# Designing a minibinder against Clostridium RpoH

The target is the RNA polymerase sigma factor RpoH from Clostridium.

Target sequence: MKNMNETVERIKSYKETLADIKELDFKIQELDGGISRRNENSLGIRLSKSNVVYSEAEEMFERKNELLAQKLEKDIQIKRINNALSILEPEEREIIKNIYINRKRYYIIQDKLNLSYQRIKQLEKQAILKMVKYVLPSW

Starting binder sequence: SPAFSARALGREVIAIYKRLSDEHYEEFWHLWQEYFRLKREGSPEGREGLRRLQERVRRFARENLQ

The predicted pose of the binder on its target:
Amino acid sequence: MKNMNETVERIKSYKETLADIKELDFKIQELDGGISRRNENSLGIRLSKSNVVYSEAEEMFERKNELLAQKLEKDIQIKRINNALSILEPEEREIIKNIYINRKRYYIIQDKLNLSYQRIKQLEKQAILKMVKYVLPSW
Amino acid sequence: SPAFSARALGREVIAIYKRLSDEHYEEFWHLWQEYFRLKREGSPEGREGLRRLQERVRRFARENLQ
Repeated sequence: MKNMNETVERIKSYKETLADIKELDFKIQELDGGISRRNENSLGIRLSKSNVVYSEAEEMFERKNELLAQKLEKDIQIKRINNALSILEPEEREIIKNIYINRKRYYIIQDKLNLSYQRIKQLEKQAILKMVKYVLPSW
Repeated sequence: SPAFSARALGREVIAIYKRLSDEHYEEFWHLWQEYFRLKREGSPEGREGLRRLQERVRRFARENLQ
């Protein structure tokens, strides 16, 4: 039960996690641009303030290291959800994608699959149970 | 002997990541988290831990990049 709740929360956050990855990529590109500009300036600055330029470049590189590691963590989370989705039956996968990832109302997926609300809820629970061990590795 | 450098280890970690296939991402992410944990300690024990981590990182690279 507790693992099911955590699994649901990660699936619900799927789109937010993808957006976080894109934002991390943007921040890394900004750092790369800043690192490049600082290297170009450091040829002149190296003649007069070289220690300051090296310290700033090192801080920016360490921040890039942190951002890349954060991105890797989120990439792993997305890969785990995608792998968990891949083992579902087609109807189960459609239900999870529509209800949890895309936040659609239940009537939309009921009409699409021609299933009752009760059947949708049954398949939803079965899908989440199958996904738990792939989304949340043993602790 | 070349003196240990936490900065050089940080560069090794990024270089390995760039070459790594995604089947090894989770194991590598744990090594990367150890790097940050040990670096944040800022103690002689943390620095010695980073030196030992460098050997683990290099072994990981030998086993998983070829």

All structures here are computed, and each mutation's effect is inferred from a prediction of the interface rather than measured.

## The helices facing the target

The first candidate combines R7I and R11L in binder helix 1 with E26D and F36Y in helix 2. The modelled interface deteriorates sharply. In the starting binder, R7 forms a salt bridge with target E58, R11 rests against target F61, E26 pairs with target R80, and F36 lies across target N65, E66 and A69. The mutant cannot be placed reliably, so its contacts are unknown. Isoleucine cannot form a salt bridge and aspartate has less reach than glutamate, but no single mutation can be blamed. The starting design remains the baseline, the best design so far and the one to which new mutations are applied.

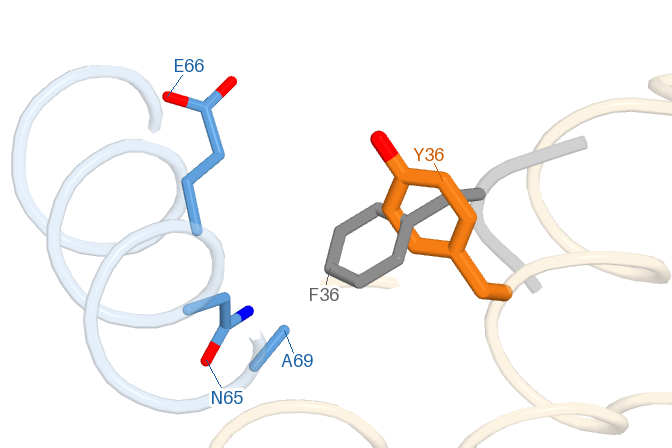
F36Y beside target N65, E66 and A69, with the old side chain in gray, the new one in orange and target residues in blue. The close-ups each come from a single predicted structure, whose polar contacts are dashed; some don't hold up in repeat predictions, and the text doesn't count them.

Next comes G10Q alone, in helix 1, and computed binding goes down steeply. Binder G10 makes a backbone hydrogen bond to target N65, while the mutant has no dependable placement. Glycine lets a helix approach its partner closely, so a glutamine may be hard to accommodate in this version of the interface.

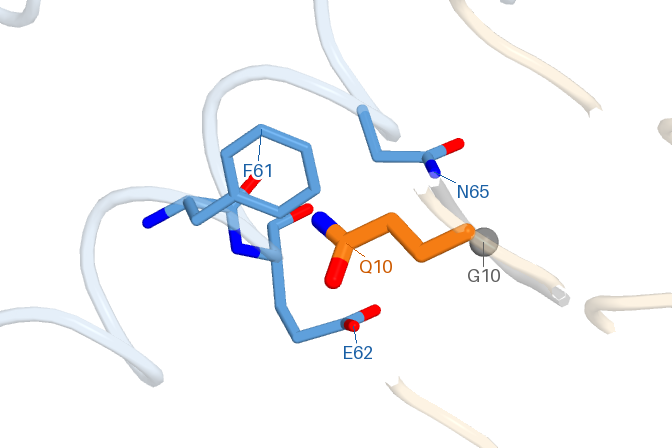
G10Q laid onto the baseline pose, near target F61, E62 and N65.

Y17W, farther along helix 1, gives a far poorer predicted binder. The binder's tyrosine sits against target L68 and L72, and with tryptophan the prediction no longer settles on a complex. Both side chains are aromatic, which suggests that the size or shape of the ring matters beside these leucines.

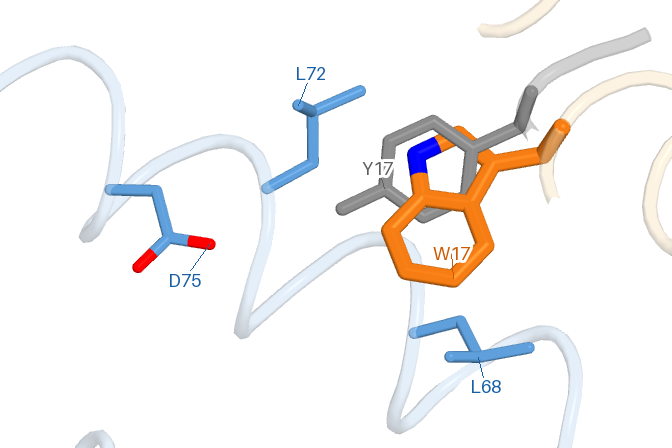
Y17W with target L68, L72 and D75.

With R11E, a charge reversal in helix 1, the modelled interface improves. Glutamate touches target F61 just as arginine did, and the new contacts appear elsewhere: binder R7 now also leans on F61, and binder Y17 forms a hydrogen bond to target D75. One possible reading is that glutamate, a helical turn from R7, replaces repulsion with attraction and helps position that arginine. R11E is carried forward into the baseline.

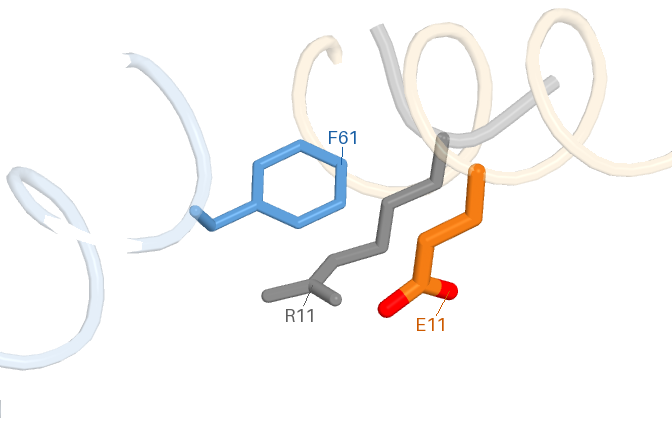
R11E next to target F61.

## Target F61, the leucines and their charged flanks

A candidate carrying G10A, I14M, Y17W and K39L is expected to be a much weaker binder. In the baseline, binder G10 lies at target N65, I14 nestles among target F61, N65 and L68, and K39 in helix 2 forms a salt bridge with target E62. No trustworthy arrangement emerges for the mutant. Y17W was already damaging alone and now also removes the hydroxyl available to target D75, so it is a plausible contributor, though the other mutations may add to the loss.

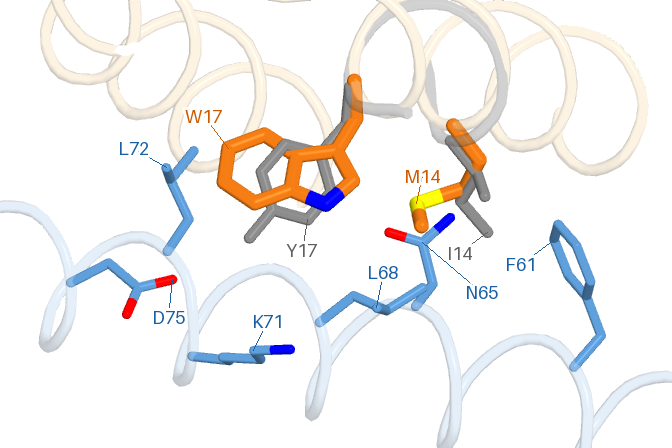
Y17W and I14M laid onto the baseline pose, with target F61, N65, L68, K71, L72 and D75.

The combination of R7A, I14Q, Y25R and F36R is computed to be strongly unfavorable. Binder Y25, in helix 2, normally covers target L72, I76 and K79, and together with I14 and F36 it supplies a largely nonpolar surface. Making these positions polar or charged probably raises the cost of burying them, while R7A removes the salt bridge to target E58. The mutant's position is too uncertain to check either idea.

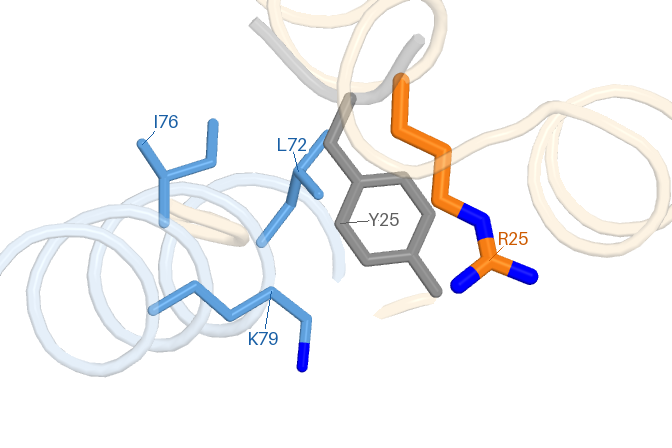
Y25R superimposed on the baseline pose, with target L72, I76 and K79.

Computed binding drops a long way with R7A, E11V, I14E and Y17F, all in helix 1. The mutations would shorten the binder's reach toward target E58, alter its contact with target F61, put a charge beside target L68 and remove the hydrogen bond to target D75. With no reliable complex to inspect, these possible costs cannot be ranked.

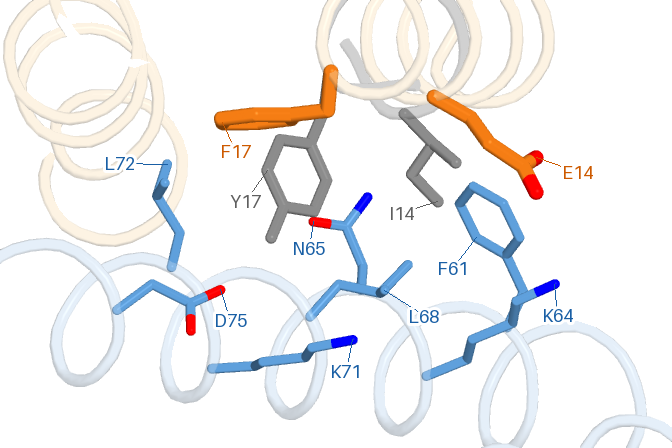
I14E and Y17F laid onto the baseline pose, with target residues including F61, K64, L68, L72 and D75.

E11Q, D22N, F36L and K39S together make a much poorer predicted binder. In the baseline, binder D22 and K39 sit toward opposite ends of helix 2 and form salt bridges with target K79 and E62, respectively. Asparagine and serine stay polar but give up those charges, glutamine neutralizes position 11, and leucine offers target N65, E66 and A69 less surface than phenylalanine. Any of these could matter, and the prediction leaves the new contacts unresolved.

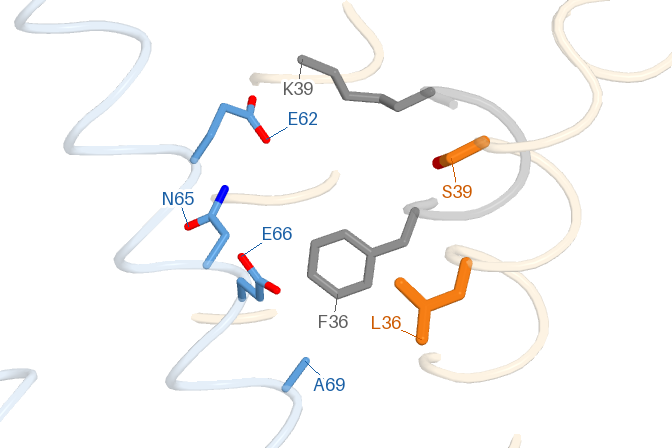
F36L and K39S with target E62, N65, E66 and A69.

## Helix 3 and the contact faces of helices 1 and 2

G46A, in binder helix 3, leaves computed binding about the same. Neither residue makes a consistent contact with the target. Alanine generally suits a helix better than glycine, but no benefit shows at this interface, and the baseline keeps G46.

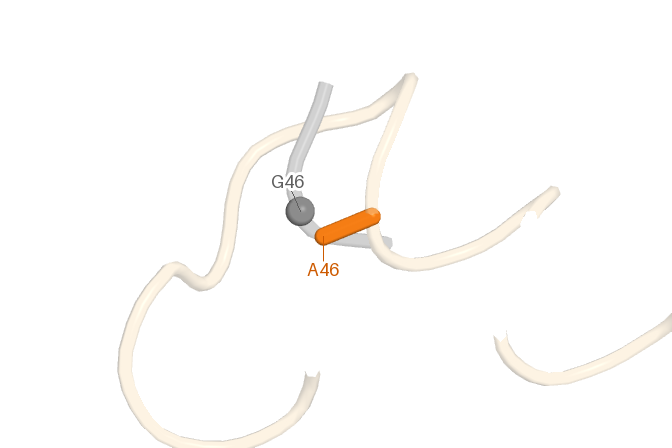
G46A, with no target residue close enough to be drawn.

When R7K, E11D, E26I and Y35F are introduced together, the modelled interface deteriorates severely. Several of these look conservative, yet lysine changes the group offered to target E58, aspartate shortens the side chain at target F61, and phenylalanine lacks the hydroxyl that bonds to target E62. Isoleucine at binder position 26 might still touch target I76, but it cannot pair with target R80. The mutant finds no convincing placement, and the individual effects remain entangled.

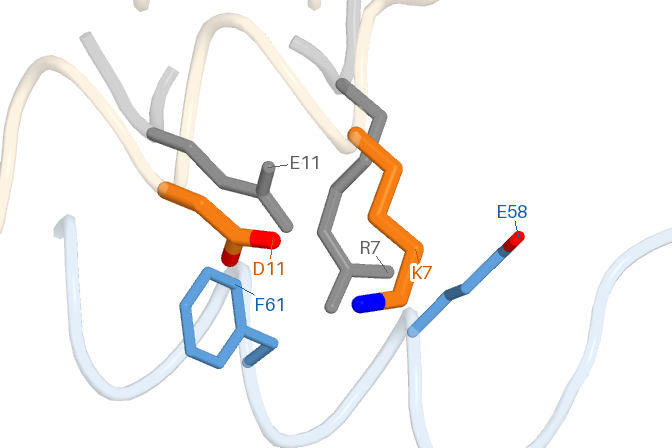
R7K and E11D with target E58 and F61.

E11I on its own is computed to be highly unfavorable. Since binder E11 lies against the ring of target F61, a hydrophobic replacement might seem a natural fit, yet the predicted complex becomes unreliable. Isoleucine removes the charge and branches close to the backbone, and either feature could disturb this part of helix 1.

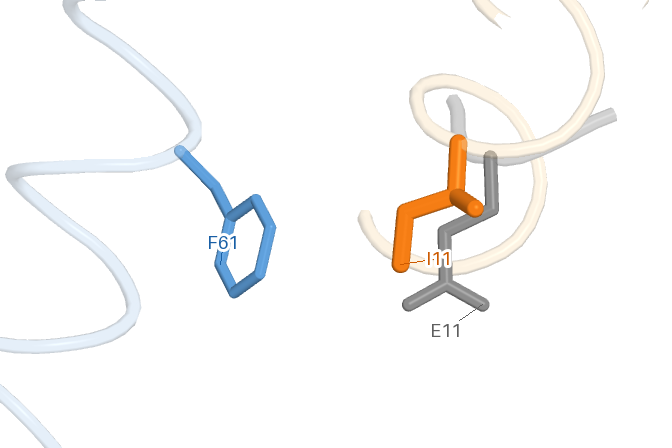
E11I beside target F61.

The helix 2 mutation W29N is expected to give a far weaker binder. The binder's tryptophan spreads over target L72, E73 and I76. Asparagine is small and polar, so it probably covers the leucine and isoleucine poorly, although its own contacts cannot be read from so uncertain a model.

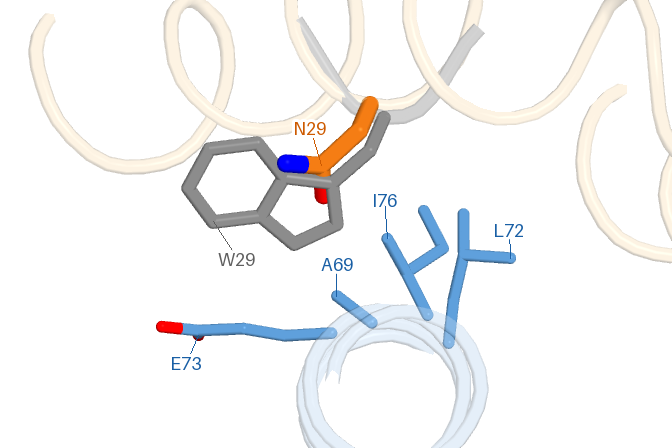
W29N with target A69, L72, E73 and I76.

E11D, now tested alone, sends computed binding sharply down. Aspartate keeps the charge of binder E11 but is one methylene shorter, and the mutant has no well-defined position on the target. Negative charge is therefore not enough to explain the benefit of R11E. Arginine and glutamate both have a longer, unbranched stem to lay against target F61, which aspartate and isoleucine lack, so reach and shape probably matter too.

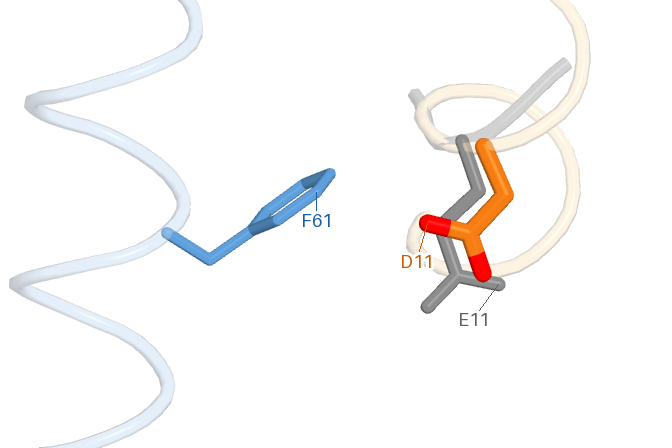
E11D superimposed on the baseline pose, beside target F61.

With Y17M, D22W, W29Y and H30V, the candidate is a far poorer predicted binder. It gives up the aromatic ring at target L68 and L72, the hydrogen bond to target D75 and the salt bridge to target K79, and it shrinks the ring facing target I76. Binder H30 has no regular target contact to lose. The mutant cannot be located with confidence, and none of these mutations is isolated. The baseline still differs from the start only by R11E.

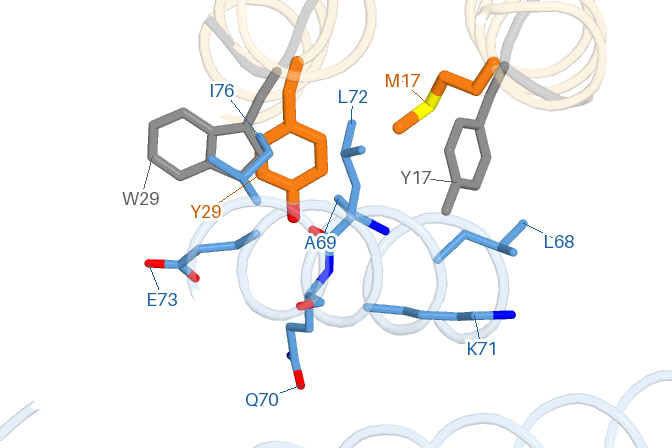
W29Y and Y17M laid onto the baseline pose, with target residues including L68, A69, L72, E73 and I76.

## In and around the contact with target E58 to L72

V13F places a larger side chain in binder helix 1, and computed binding goes up. Neither valine nor phenylalanine keeps up a contact with the target, so direct contacts do not explain the gain. Elsewhere, binder I14 trades target N65 for K64, binder F28 comes to rest on target L72, and binder Y35 loses its hydrogen bond to target E62. The phenylalanine may change how the binder's helices fit together and so adjust the face they present. V13F joins R11E in the baseline.

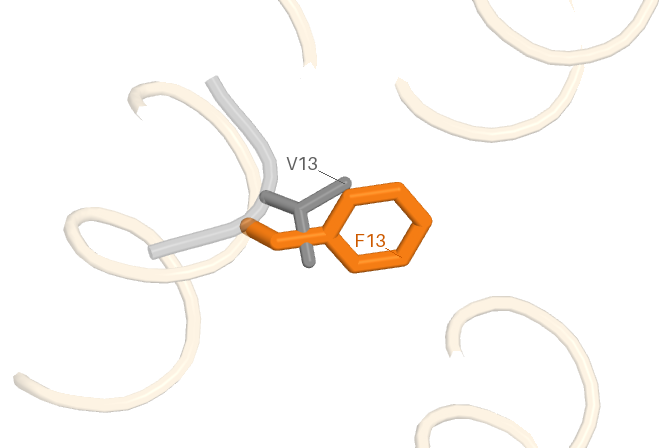
V13F, with no target residue near enough to be shown.

G10Q is now applied to this baseline, and the modelled interface deteriorates, though less drastically than it did in the starting design. This time the contacts can be read. Binder Q10 keeps the backbone hydrogen bond to target N65, presses against target F61, E62 and N65, and hydrogen-bonds to E62. Binder Y35 also touches E62 and regains its hydrogen bond there, but binder R7 loses its salt bridge to target E58. That loss, or the cost of burying a polar side chain, may outweigh the additions. Extra contacts do not guarantee a better prediction, and the baseline is unchanged.

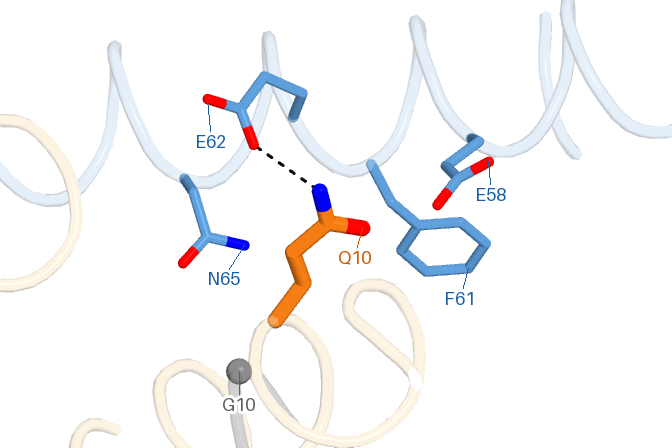
G10Q with target E58, F61, E62 and N65.

Another candidate combines A6I, G10Q, W29L and S43T, and it is expected to be a stronger binder. In helix 1, binder I6 reaches target E58, where alanine made no lasting contact. Binder Q10 lies against target F61 and N65, bonds to E62 and N65 as in the previous candidate, and adds a hydrogen bond to the backbone of target E58. In helix 2, L29 retains the tryptophan's contacts with target L72, E73 and I76 and also meets A69, consistent with a site that suits leucine's nonpolar surface better than asparagine's amide. Loop position 43 has no persistent target contact as either serine or threonine.

Around these mutations, binder L20 takes over from F28 at target L72, and binder Y35 again touches and hydrogen-bonds to target E62. Binder R7 loses its salt bridge to target E58, and binder Y17 its hydrogen bond to target D75. Since G10Q alone is unfavorable on the same baseline, its companions either help it fit or outweigh its cost, and none can be credited individually. All four mutations are kept.

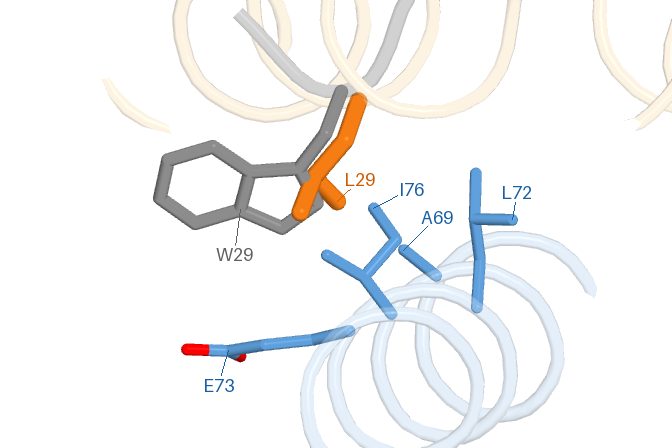
W29L with target A69, L72, E73 and I76.

## The whole interface

This last candidate is the best overall. It carries A6I, G10Q, R11E, V13F, W29L and S43T, has a confidently modelled interface, and is a far better predicted binder than the starting design.

Final binder sequence: SPAFSIRALQEEFIAIYKRLSDEHYEEFLHLWQEYFRLKREGTPEGREGLRRLQERVRRFARENLQ

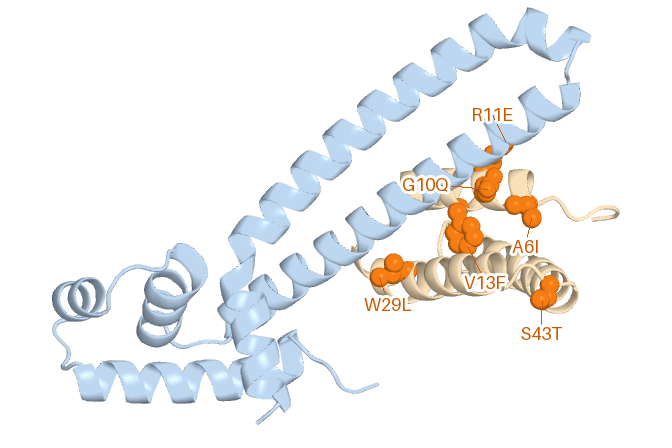
The final complex, with the target in pale blue, the binder in pale orange and the side chains that differ from the start as orange spheres.

The predictions favor a binder that covers the target's helical strip of F61, L68, A69, L72 and I76 with nonpolar and aromatic side chains. Binder I14, Y17, L20, Y25, L29, W32 and F36 do this, with W32 also hydrogen-bonding to target N65. Single mutations support tyrosine over tryptophan at position 17 and a sizeable hydrophobic residue at 29. For the other positions, the evidence comes only from modelled contacts or grouped mutations.

At the flanks, the favored design pairs acidic binder D22 and E26 with target K79 and R80, and offers target E62 hydrogen bonds from Q10 and Y35. Glutamate is the best residue tried at binder position 11, and phenylalanine helps at 13, apparently indirectly. Glutamine at 10 is supported only in company with I6, L29 and T43. The salt bridge to target E58 and the hydrogen bond to target D75 can be given up in that setting.

The predictions argue against aspartate or isoleucine at binder position 11, tryptophan at 17, asparagine at 29 and glutamine at 10 on its own. More tentatively, they also disfavor adding charges to the nonpolar face or removing several flanking polar contacts at once.